# Editing a minibinder against a Chloroflexota oxidoreductase

The target is a nitroreductase family deazaflavin-dependent oxidoreductase from a Chloroflexota bacterium.

Target sequence: MKMWFNPIMIFLLRSPLHGLLSRSMMLITYTGRKSGKPITLPTNYVREGNAVFVVSRRERTWWRNLRGGARVTIRLQGRDYSGEGKAIEDANAVAEDLRAYFCRVPQWAKYSGLTLDANGEPTTESLTRAAQVLVMVEIGLTR

Starting binder: SKKEKEKKKKFLEDFLKFIEDLKKEYEKFSPSSYKNKGELFEALMMFDIMIQDIKEKLKELDNS

Modelled complex:
């Protein structure tokens, strides 16, 4: 099943109305390795300076186009950036990225199956479990 | 202005309902009927995050 709402989200994020969504959603455009065509996907993100992080489920196929690194364009809060996107699959590396990600957005942790401790930080046990079913995409922006 | 604030509020409420209705449509799909269950999971997560954000914007508007 395709997510038919994607064209609507893409339109909004490229329009003056992007502020409805752009605090938590962006567009990533990458080259499909089988088709050779640009593919644009709306997704949640966390930004830290020139680094942008995206969480995805391992069974999704889109992030496989970023194995070993690939050029991407992202539409982030009304601006376009060029960058290098890289899929992170190693479970230990994913767990480290997930910790940082959900420390920034603990209110999203429950949607990814993470458990927070009394300090509001993901527990090591839940991070280990999540890293088995999630991947990270790391994007370094260049301008 | 009060009129501009009310227009924004109505638009956000209409958008919230649109997203909530979309979520309900996606919740009707069985995970077993999806070719890629991760796609359904991520769509529901995106809807939940959007609903949370729109509700926060409505709170901010009511408090301004």
């Amino acid at each position: 099943m395709k997510m038919w709402f994607n064209p609507i989200m893409i339109f909004l994020l490229r329009s003056p109305l992007h502020g409805l969504l752009s605090r938590s959603m962006m567009l990533i455009t990458y080259t499909g390795r089988k088709s050779g065509k640009p593919i644009t996907l709306p997704t949640n993100y966390v930004r830290e300076g020139n680094a942008v992080f995206v969480v995805s489920r391992r069974e999704r196929t889109w992030w496989r186009n970023l194995r070993g690194g690939a050029r991407v364009t992202i539409r982030l809060q009304g601006r376009d950036y060029s960058g290098e996107g890289k899929a992170i699959e190693d479970a230990n590396a994913v767990a480290e990225d997930l910790r940082a990600y959900f420390c920034r957005v603990p209110q999203w942790a429950k949607y990814s199956g993470l458990t927070l401790d009394a300090n509001g930080e993901p527990t090591t046990e839940s991070l280990t479990r999540a890293a088995q079913v999630l991947v990270m995409v790391e994007i370094g922006l260049t301008r | 202005s009060k009129k501009e604030k009310e227009k924004k509020k109505k638009f956000l409420e209409d958008f919230l309902k649109f997203i909530e209705d979309l979520k309900k449509e996606y919740e009707k799909f069985s995970p077993s009927s999806y070719k890629n269950k991760g796609e359904l999971f991520e769509a529901l997560m995106m809807f939940d995050i959007m609903i949370q954000d729109i509700k926060e914007k409505l709170k901010e508007l009511d408090n301004s």

All structures and binding effects here are model predictions, and experiments might show otherwise.

## Round 1: Phe29Arg/Tyr34Phe

Phe29Arg/Tyr34Phe leaves predicted affinity about level, so the starting design remains the parent, the design that receives the next edits. In the binder's loop, Phe29 rests against target Met1, which arginine only grazes. Position 34, in helix 2, trades a faint contact with target Met1 for one with Lys2.

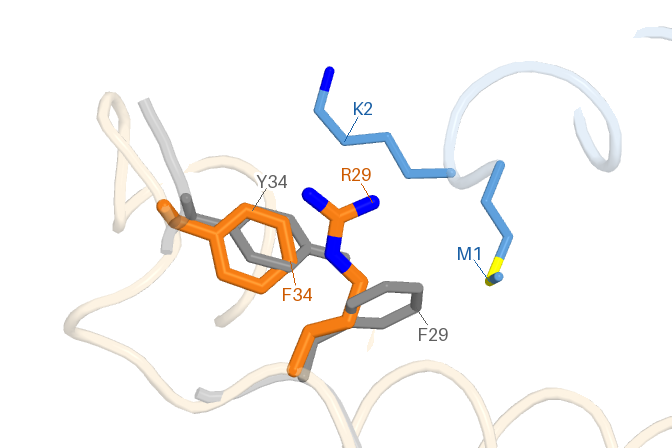
Phe29Arg/Tyr34Phe near target Met1 and Lys2, with old side chains gray, new ones orange and target residues blue. Each close-up shows one of several predicted models, with close polar atoms joined by dashes; some don't hold up in repeat predictions, and the text doesn't count them.

## Round 2: Phe29Leu/Glu39Met

Carrying Phe29Leu/Glu39Met, the binder is predicted to bind much like the parent, which stays. Leucine preserves the contact with target Met1. In helix 2, Met39 extends glutamate's contact with target Met3 to Met1 and Arg60, to no evident benefit.

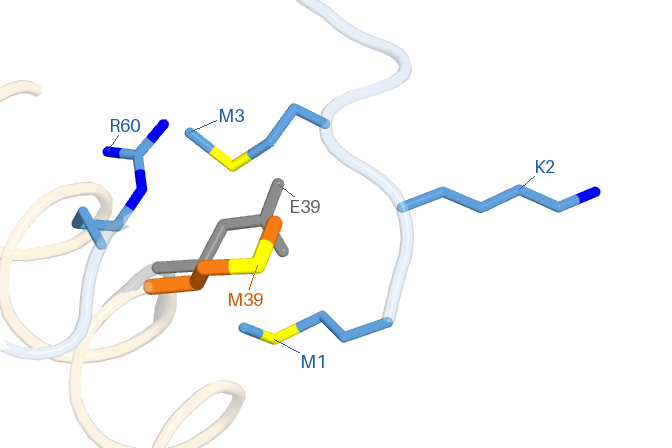
Glu39Met with target Met1, Lys2, Met3 and Arg60.

## Round 3: Gly38Pro/Glu39Asp

When Gly38Pro/Glu39Asp is applied, binding is expected to weaken sharply, and the pair is dropped. The variant cannot be placed reliably on the target. In the parent, the backbone of Gly38 hydrogen-bonds to target Glu59. Proline lacks an amide hydrogen and can strain helix 2, a plausible cause, though the shorter Asp39 may contribute.

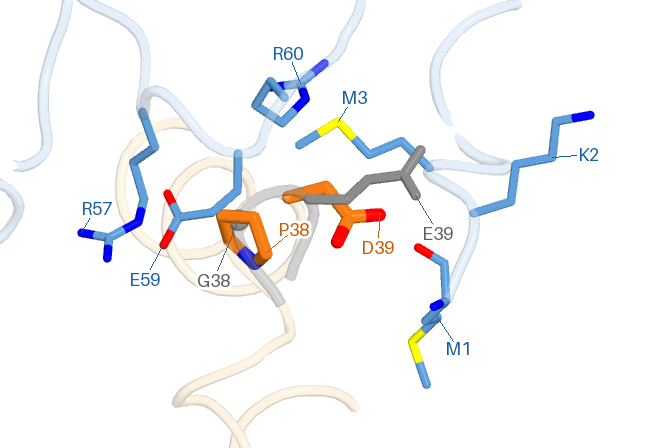
Gly38Pro/Glu39Asp near target Met3, Arg57, Glu59 and Arg60.

## Round 4: Asn36Ser/Lys57Met

Against this target, Asn36Ser/Lys57Met is predicted to bind better and becomes the parent. Late in helix 2, Lys57 only brushes target Gly19 and Leu20, whereas Met57 packs against Leu20 and Arg23. An uncharged, greasy chain plausibly suits that leucine and avoids repelling the arginine. Ser36 gives up a hydrogen bond to the backbone of target Glu59, and target Phe5 shifts from binder Tyr26 and Met46 to Phe18, Ile19 and Leu22. Neither edit can be credited alone.

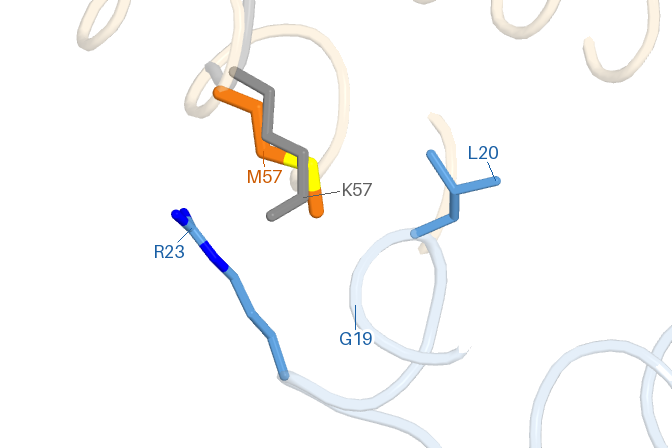
Lys57Met with target Gly19, Leu20 and Arg23.

## Round 5: Ile49Arg/Glu60Arg

The predicted effect of Ile49Arg/Glu60Arg on binding is strongly negative, so the parent stands. Ile49, midway along helix 2, lies against target Trp108 and Tyr111. Arginine hydrogen-bonds to target Tyr101 and the Tyr45 backbone but loses Tyr111. Meanwhile, binder Arg60 replaces a salt bridge to target Arg23 with a like charge. Either change could outweigh the new bonds.

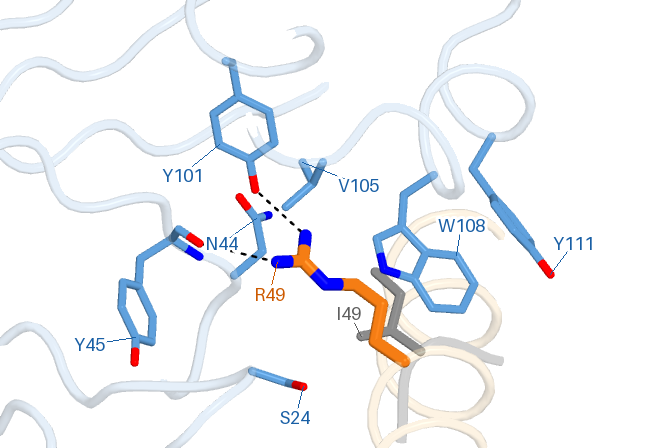
Ile49Arg among target Tyr45, Tyr101, Trp108 and Tyr111.

## Round 6: Leu12Phe/Glu25Leu

Leu12Phe/Glu25Leu lowers predicted affinity and is set aside. Both helix 1 positions turn glancing contacts into packing, Phe12 on target Leu20 and Leu25 on Trp4. However, binder Phe18, Ile19 and Leu22 lose target Phe5 to Tyr26 and Ala43, suggesting that the local gains unsettle the wider fit.

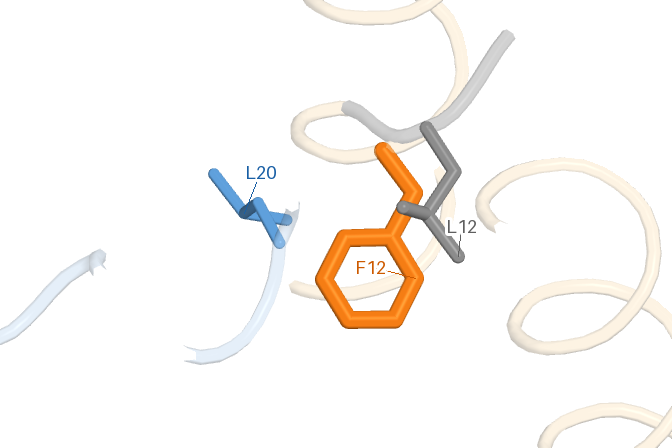
Leu12Phe beside target Leu20.

## Round 7: Tyr34Ile

Carrying Tyr34Ile, the binder is expected to bind more tightly, and this variant becomes the parent. Tyr34 has no persistent partner, while isoleucine packs against target Glu59, presumably along its methylene groups. Binder Phe41 also gains target Ser112 as Phe47 loses Met3, so the compact side chain may help by reseating helix 2.

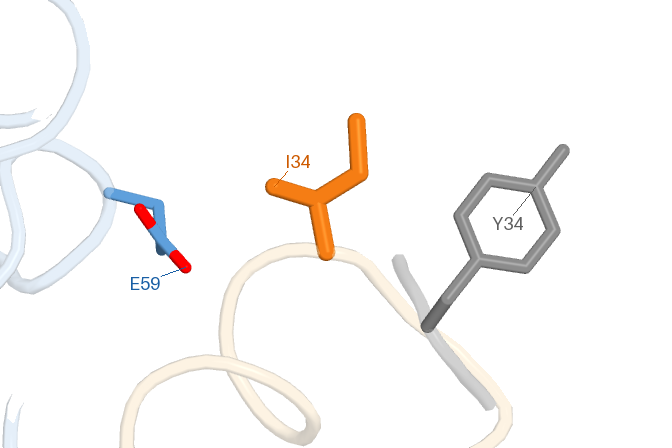
Tyr34Ile beside target Glu59, with the old binder laid onto the new pose.

## Round 8: Phe29His/Leu40Val

When Phe29His/Leu40Val is applied, modelled binding stays about the same, and the parent is retained. His29 lets go of target Met1, and neither residue at position 40 holds a lasting contact. A few contacts elsewhere lapse, including binder Ile34 with target Glu59, so that contact alone may not explain the gain in round 7.

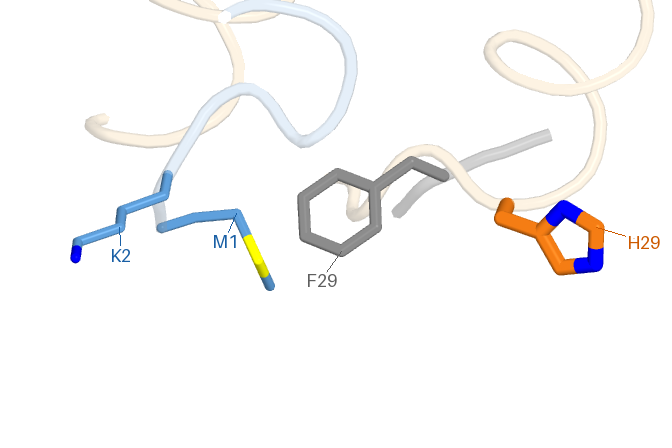
Phe29His near target Met1 and Lys2.

## Round 9: Gln52Val

Against this target, Gln52Val is predicted to bind worse and is discarded. From helix 2, Gln52 packs against target Gln107 and hydrogen-bonds to Tyr111. Valine touches Tyr111 but makes neither original interaction, and binder Ile49 loses that ring. A longer, polar side chain seems to fit better here.

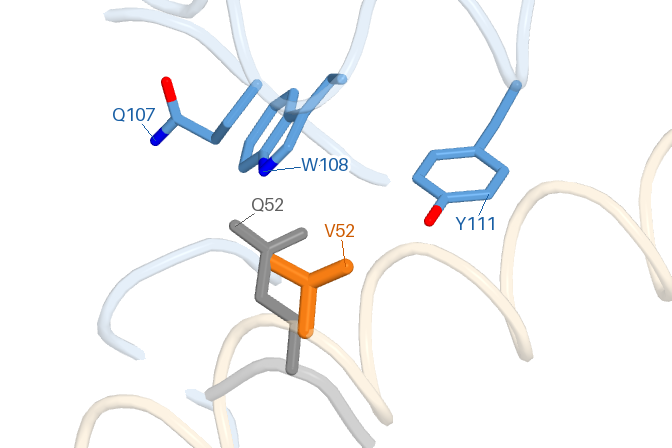
Gln52Val with target Gln107, Trp108 and Tyr111.

## Round 10: Tyr26Trp/Ile49Val

The computed effect of Tyr26Trp/Ile49Val on binding is strongly negative, and neither edit is kept. In helix 1, Tyr26 skims target Met1, Lys2 and Phe5, while tryptophan skims only Phe5. Val49 keeps target Trp108 but loses Tyr111, and binder Met50 and Gln52 each lose an interaction. Valine may be too short to span both rings, although tryptophan's bulk could also matter.

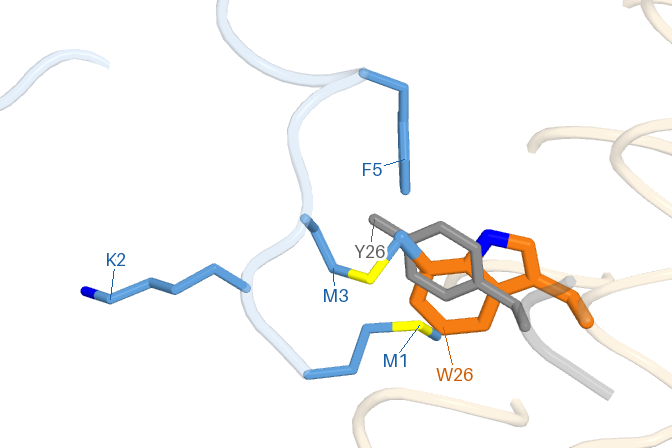
Tyr26Trp near target Met1, Lys2, Met3 and Phe5.

## Round 11: Glu39Asp/Asp53Glu

Glu39Asp/Asp53Glu brings predicted affinity down, leaving the parent in place. Asp39 turns packing on target Arg60 into a salt bridge. Further along helix 2, Glu53 exchanges aspartate's hydrogen bond to target Ser24 for one to Trp108. Binder Glu42, though, loses its bond to target Ser56 and its packing on Arg57. Preserving charge while changing reach appears to disturb this polar network.

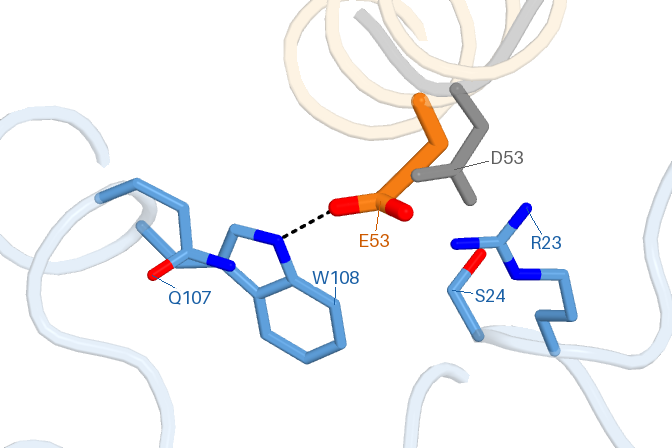
Asp53Glu with target Arg23, Ser24, Gln107 and Trp108.

## Round 12: Glu60Tyr

Carrying Glu60Tyr, the binder is predicted to bind more weakly, so the edit is dropped. Tyrosine finds no stable partner in place of the salt bridge to target Arg23, and binder Met57 loses that arginine too. This single edit supports keeping an acid near the end of helix 2.

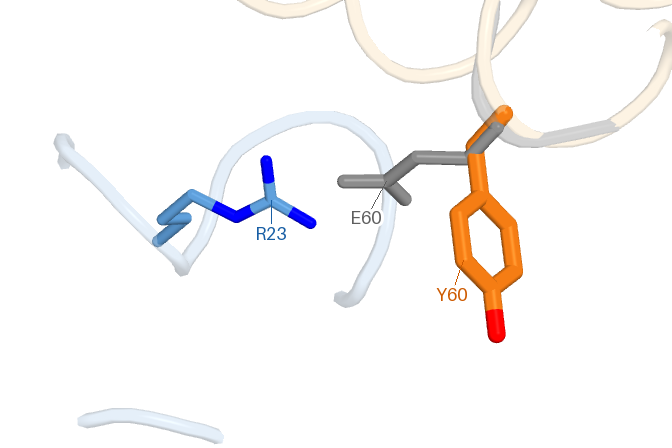
Glu60Tyr near target Arg23.

## Round 13: Phe41Ile/Met46Leu

When Phe41Ile/Met46Leu is applied, binding is expected to weaken, and the parent stays. In helix 2, Ile41 keeps target Arg57 but loses Ser112. Leu46 keeps target Met25 but trades Met9 for Thr43 and Asn44. Branched leucine may fit this hydrophobic patch less well than flexible methionine, though the two edits are not separated.

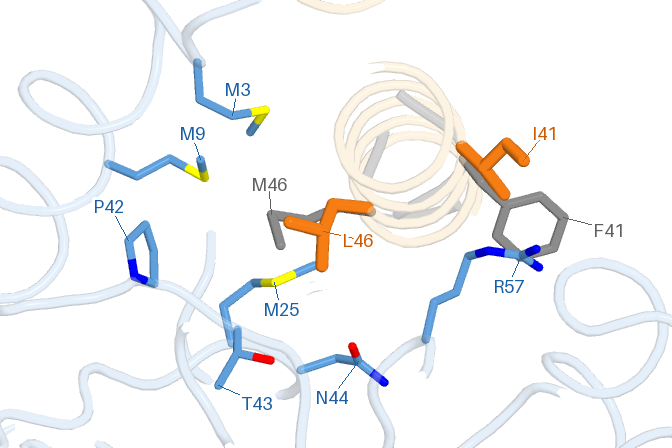
Phe41Ile/Met46Leu with target Met9, Met25, Thr43, Asn44 and Arg57.

## Round 14: Ile49Lys/Met57Leu

Against this target, Ile49Lys/Met57Leu is predicted to bind far worse and is discarded. No dependable binding arrangement emerges, so new contacts cannot be read. Lysine puts a charge where isoleucine meets target Trp108 and Tyr111, a likely penalty, and leucine may not match methionine's reach to target Leu20 and Arg23.

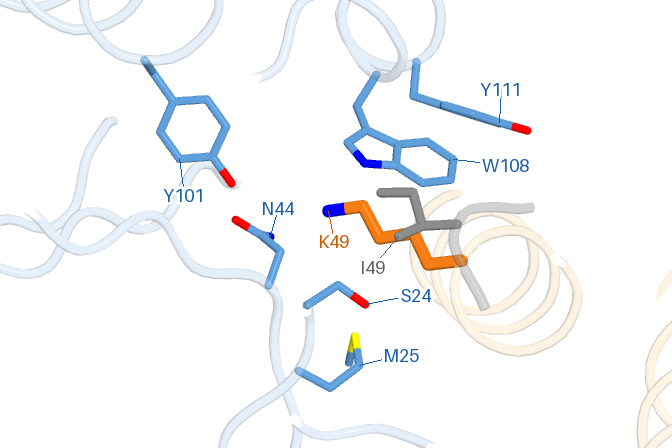
Ile49Lys near target Asn44, Tyr101, Trp108 and Tyr111.

## Round 15: Phe41Ile/Phe47Lys

The predicted effect of Phe41Ile/Phe47Lys on binding is positive, making this variant the parent. Ile41 again keeps target Arg57 and loses Ser112. Lys47, also in helix 2, scarcely reaches the target Phe5 that phenylalanine packed against, and binder Gln52 loses its hydrogen bond to target Tyr111. These losses do not explain the gain. Since Phe41Ile appears both here and in round 13, that earlier setback more likely involves Met46Leu.

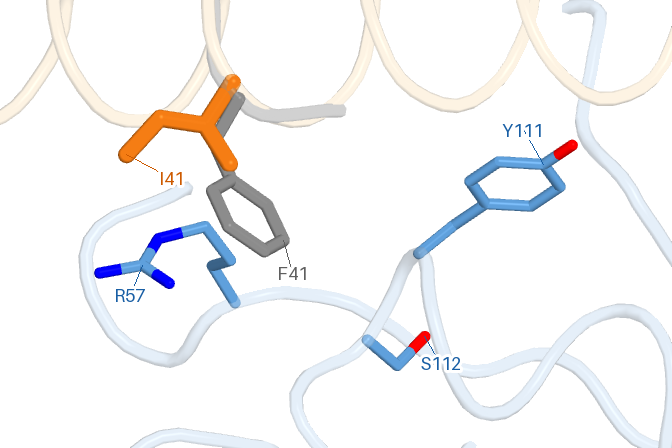
Phe41Ile with target Arg57, Tyr111 and Ser112.

## Round 16: Leu22Lys/Met57Ala

Leu22Lys/Met57Ala sends predicted affinity steeply down and is not kept. Lys22, in helix 1, still lies against target Trp4 and Phe5 but brings a charge to those rings. Ala57 is too short to hold target Leu20 and Arg23. Both changes plausibly erode the hydrophobic interface.

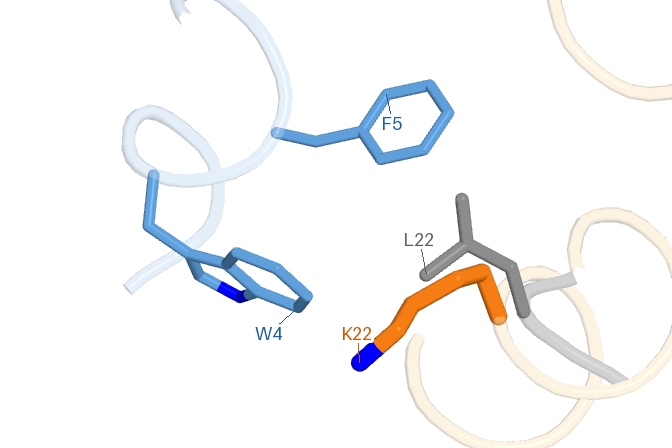
Leu22Lys against target Trp4 and Phe5.

## Round 17: Gly38Ala/Ala43Asn

Carrying Gly38Ala/Ala43Asn, the binder is expected to bind about as well as the parent, which remains. Ala38 packs against target Arg57, Glu59 and Arg60, which glycine only skirts. Asn43 retains the contact with target Met3, while binder Met46 loses target Pro42. Position 38 seems to have room for a methyl group, pointing to proline's particular chemistry as a problem in round 3.

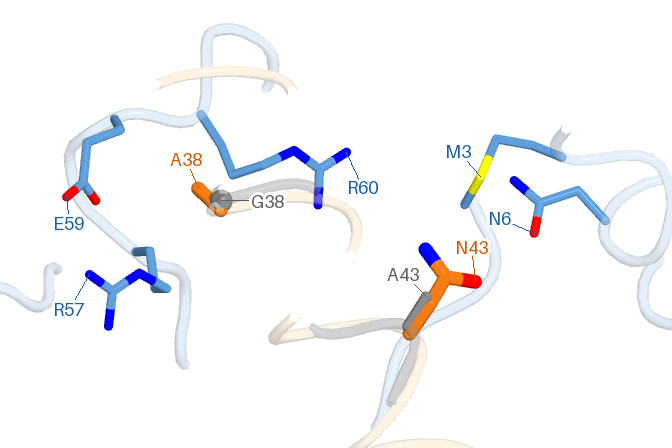
Gly38Ala/Ala43Asn with target Met3, Arg57, Glu59 and Arg60.

## The final design

The best design comes from round 15 and carries Tyr34Ile/Asn36Ser/Phe41Ile/Phe47Lys/Lys57Met. Its interface is modelled with confidence, and it is predicted to bind far better than the starting design.

Final binder: SKKEKEKKKKFLEDFLKFIEDLKKEYEKFSPSSIKSKGELIEALMMKDIMIQDIKEMLKELDNS

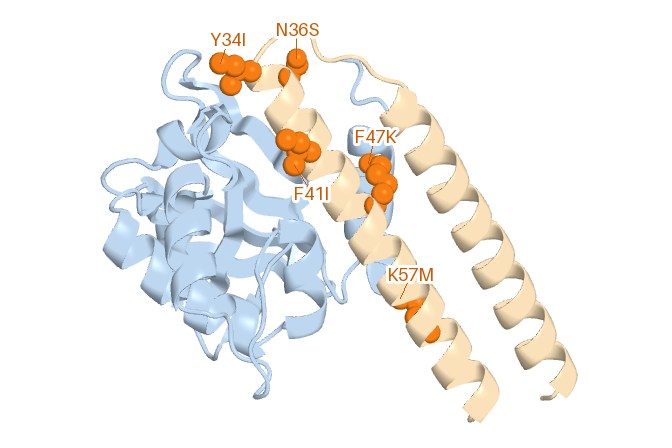
The final complex, with the target pale blue, the binder pale orange and side chains that differ from the start as orange spheres.

## What this target wants

The predictions favor a hydrophobic center. Binder Ile49 spans target Trp108 and Tyr111, Met46 and Met50 cover target Met9 and Met25, and Met57 reaches target Leu20 and Arg23. From helix 1, Phe11 and Phe15 meet target Leu20, while Phe18, Ile19 and Leu22 gather around target Phe5. Compact, nonpolar isoleucine is preferred to tyrosine at binder position 34.

Around that center, they favor polar side chains of the right length: binder Glu42 for target Ser56, Arg57 and Arg60, Gln52 for target Gln107, Asp53 for target Ser24, and Glu60 for target Arg23. Binder position 29 tolerates varied chemistry, and position 47 need not be aromatic.

The changes to avoid are losing the acid at binder position 60 and putting valine at 52. On the less certain evidence of paired edits, the predictions also disfavor proline at 38, positive charge at 22 or 49, leucine at 46, and shorter side chains at 49 or 57.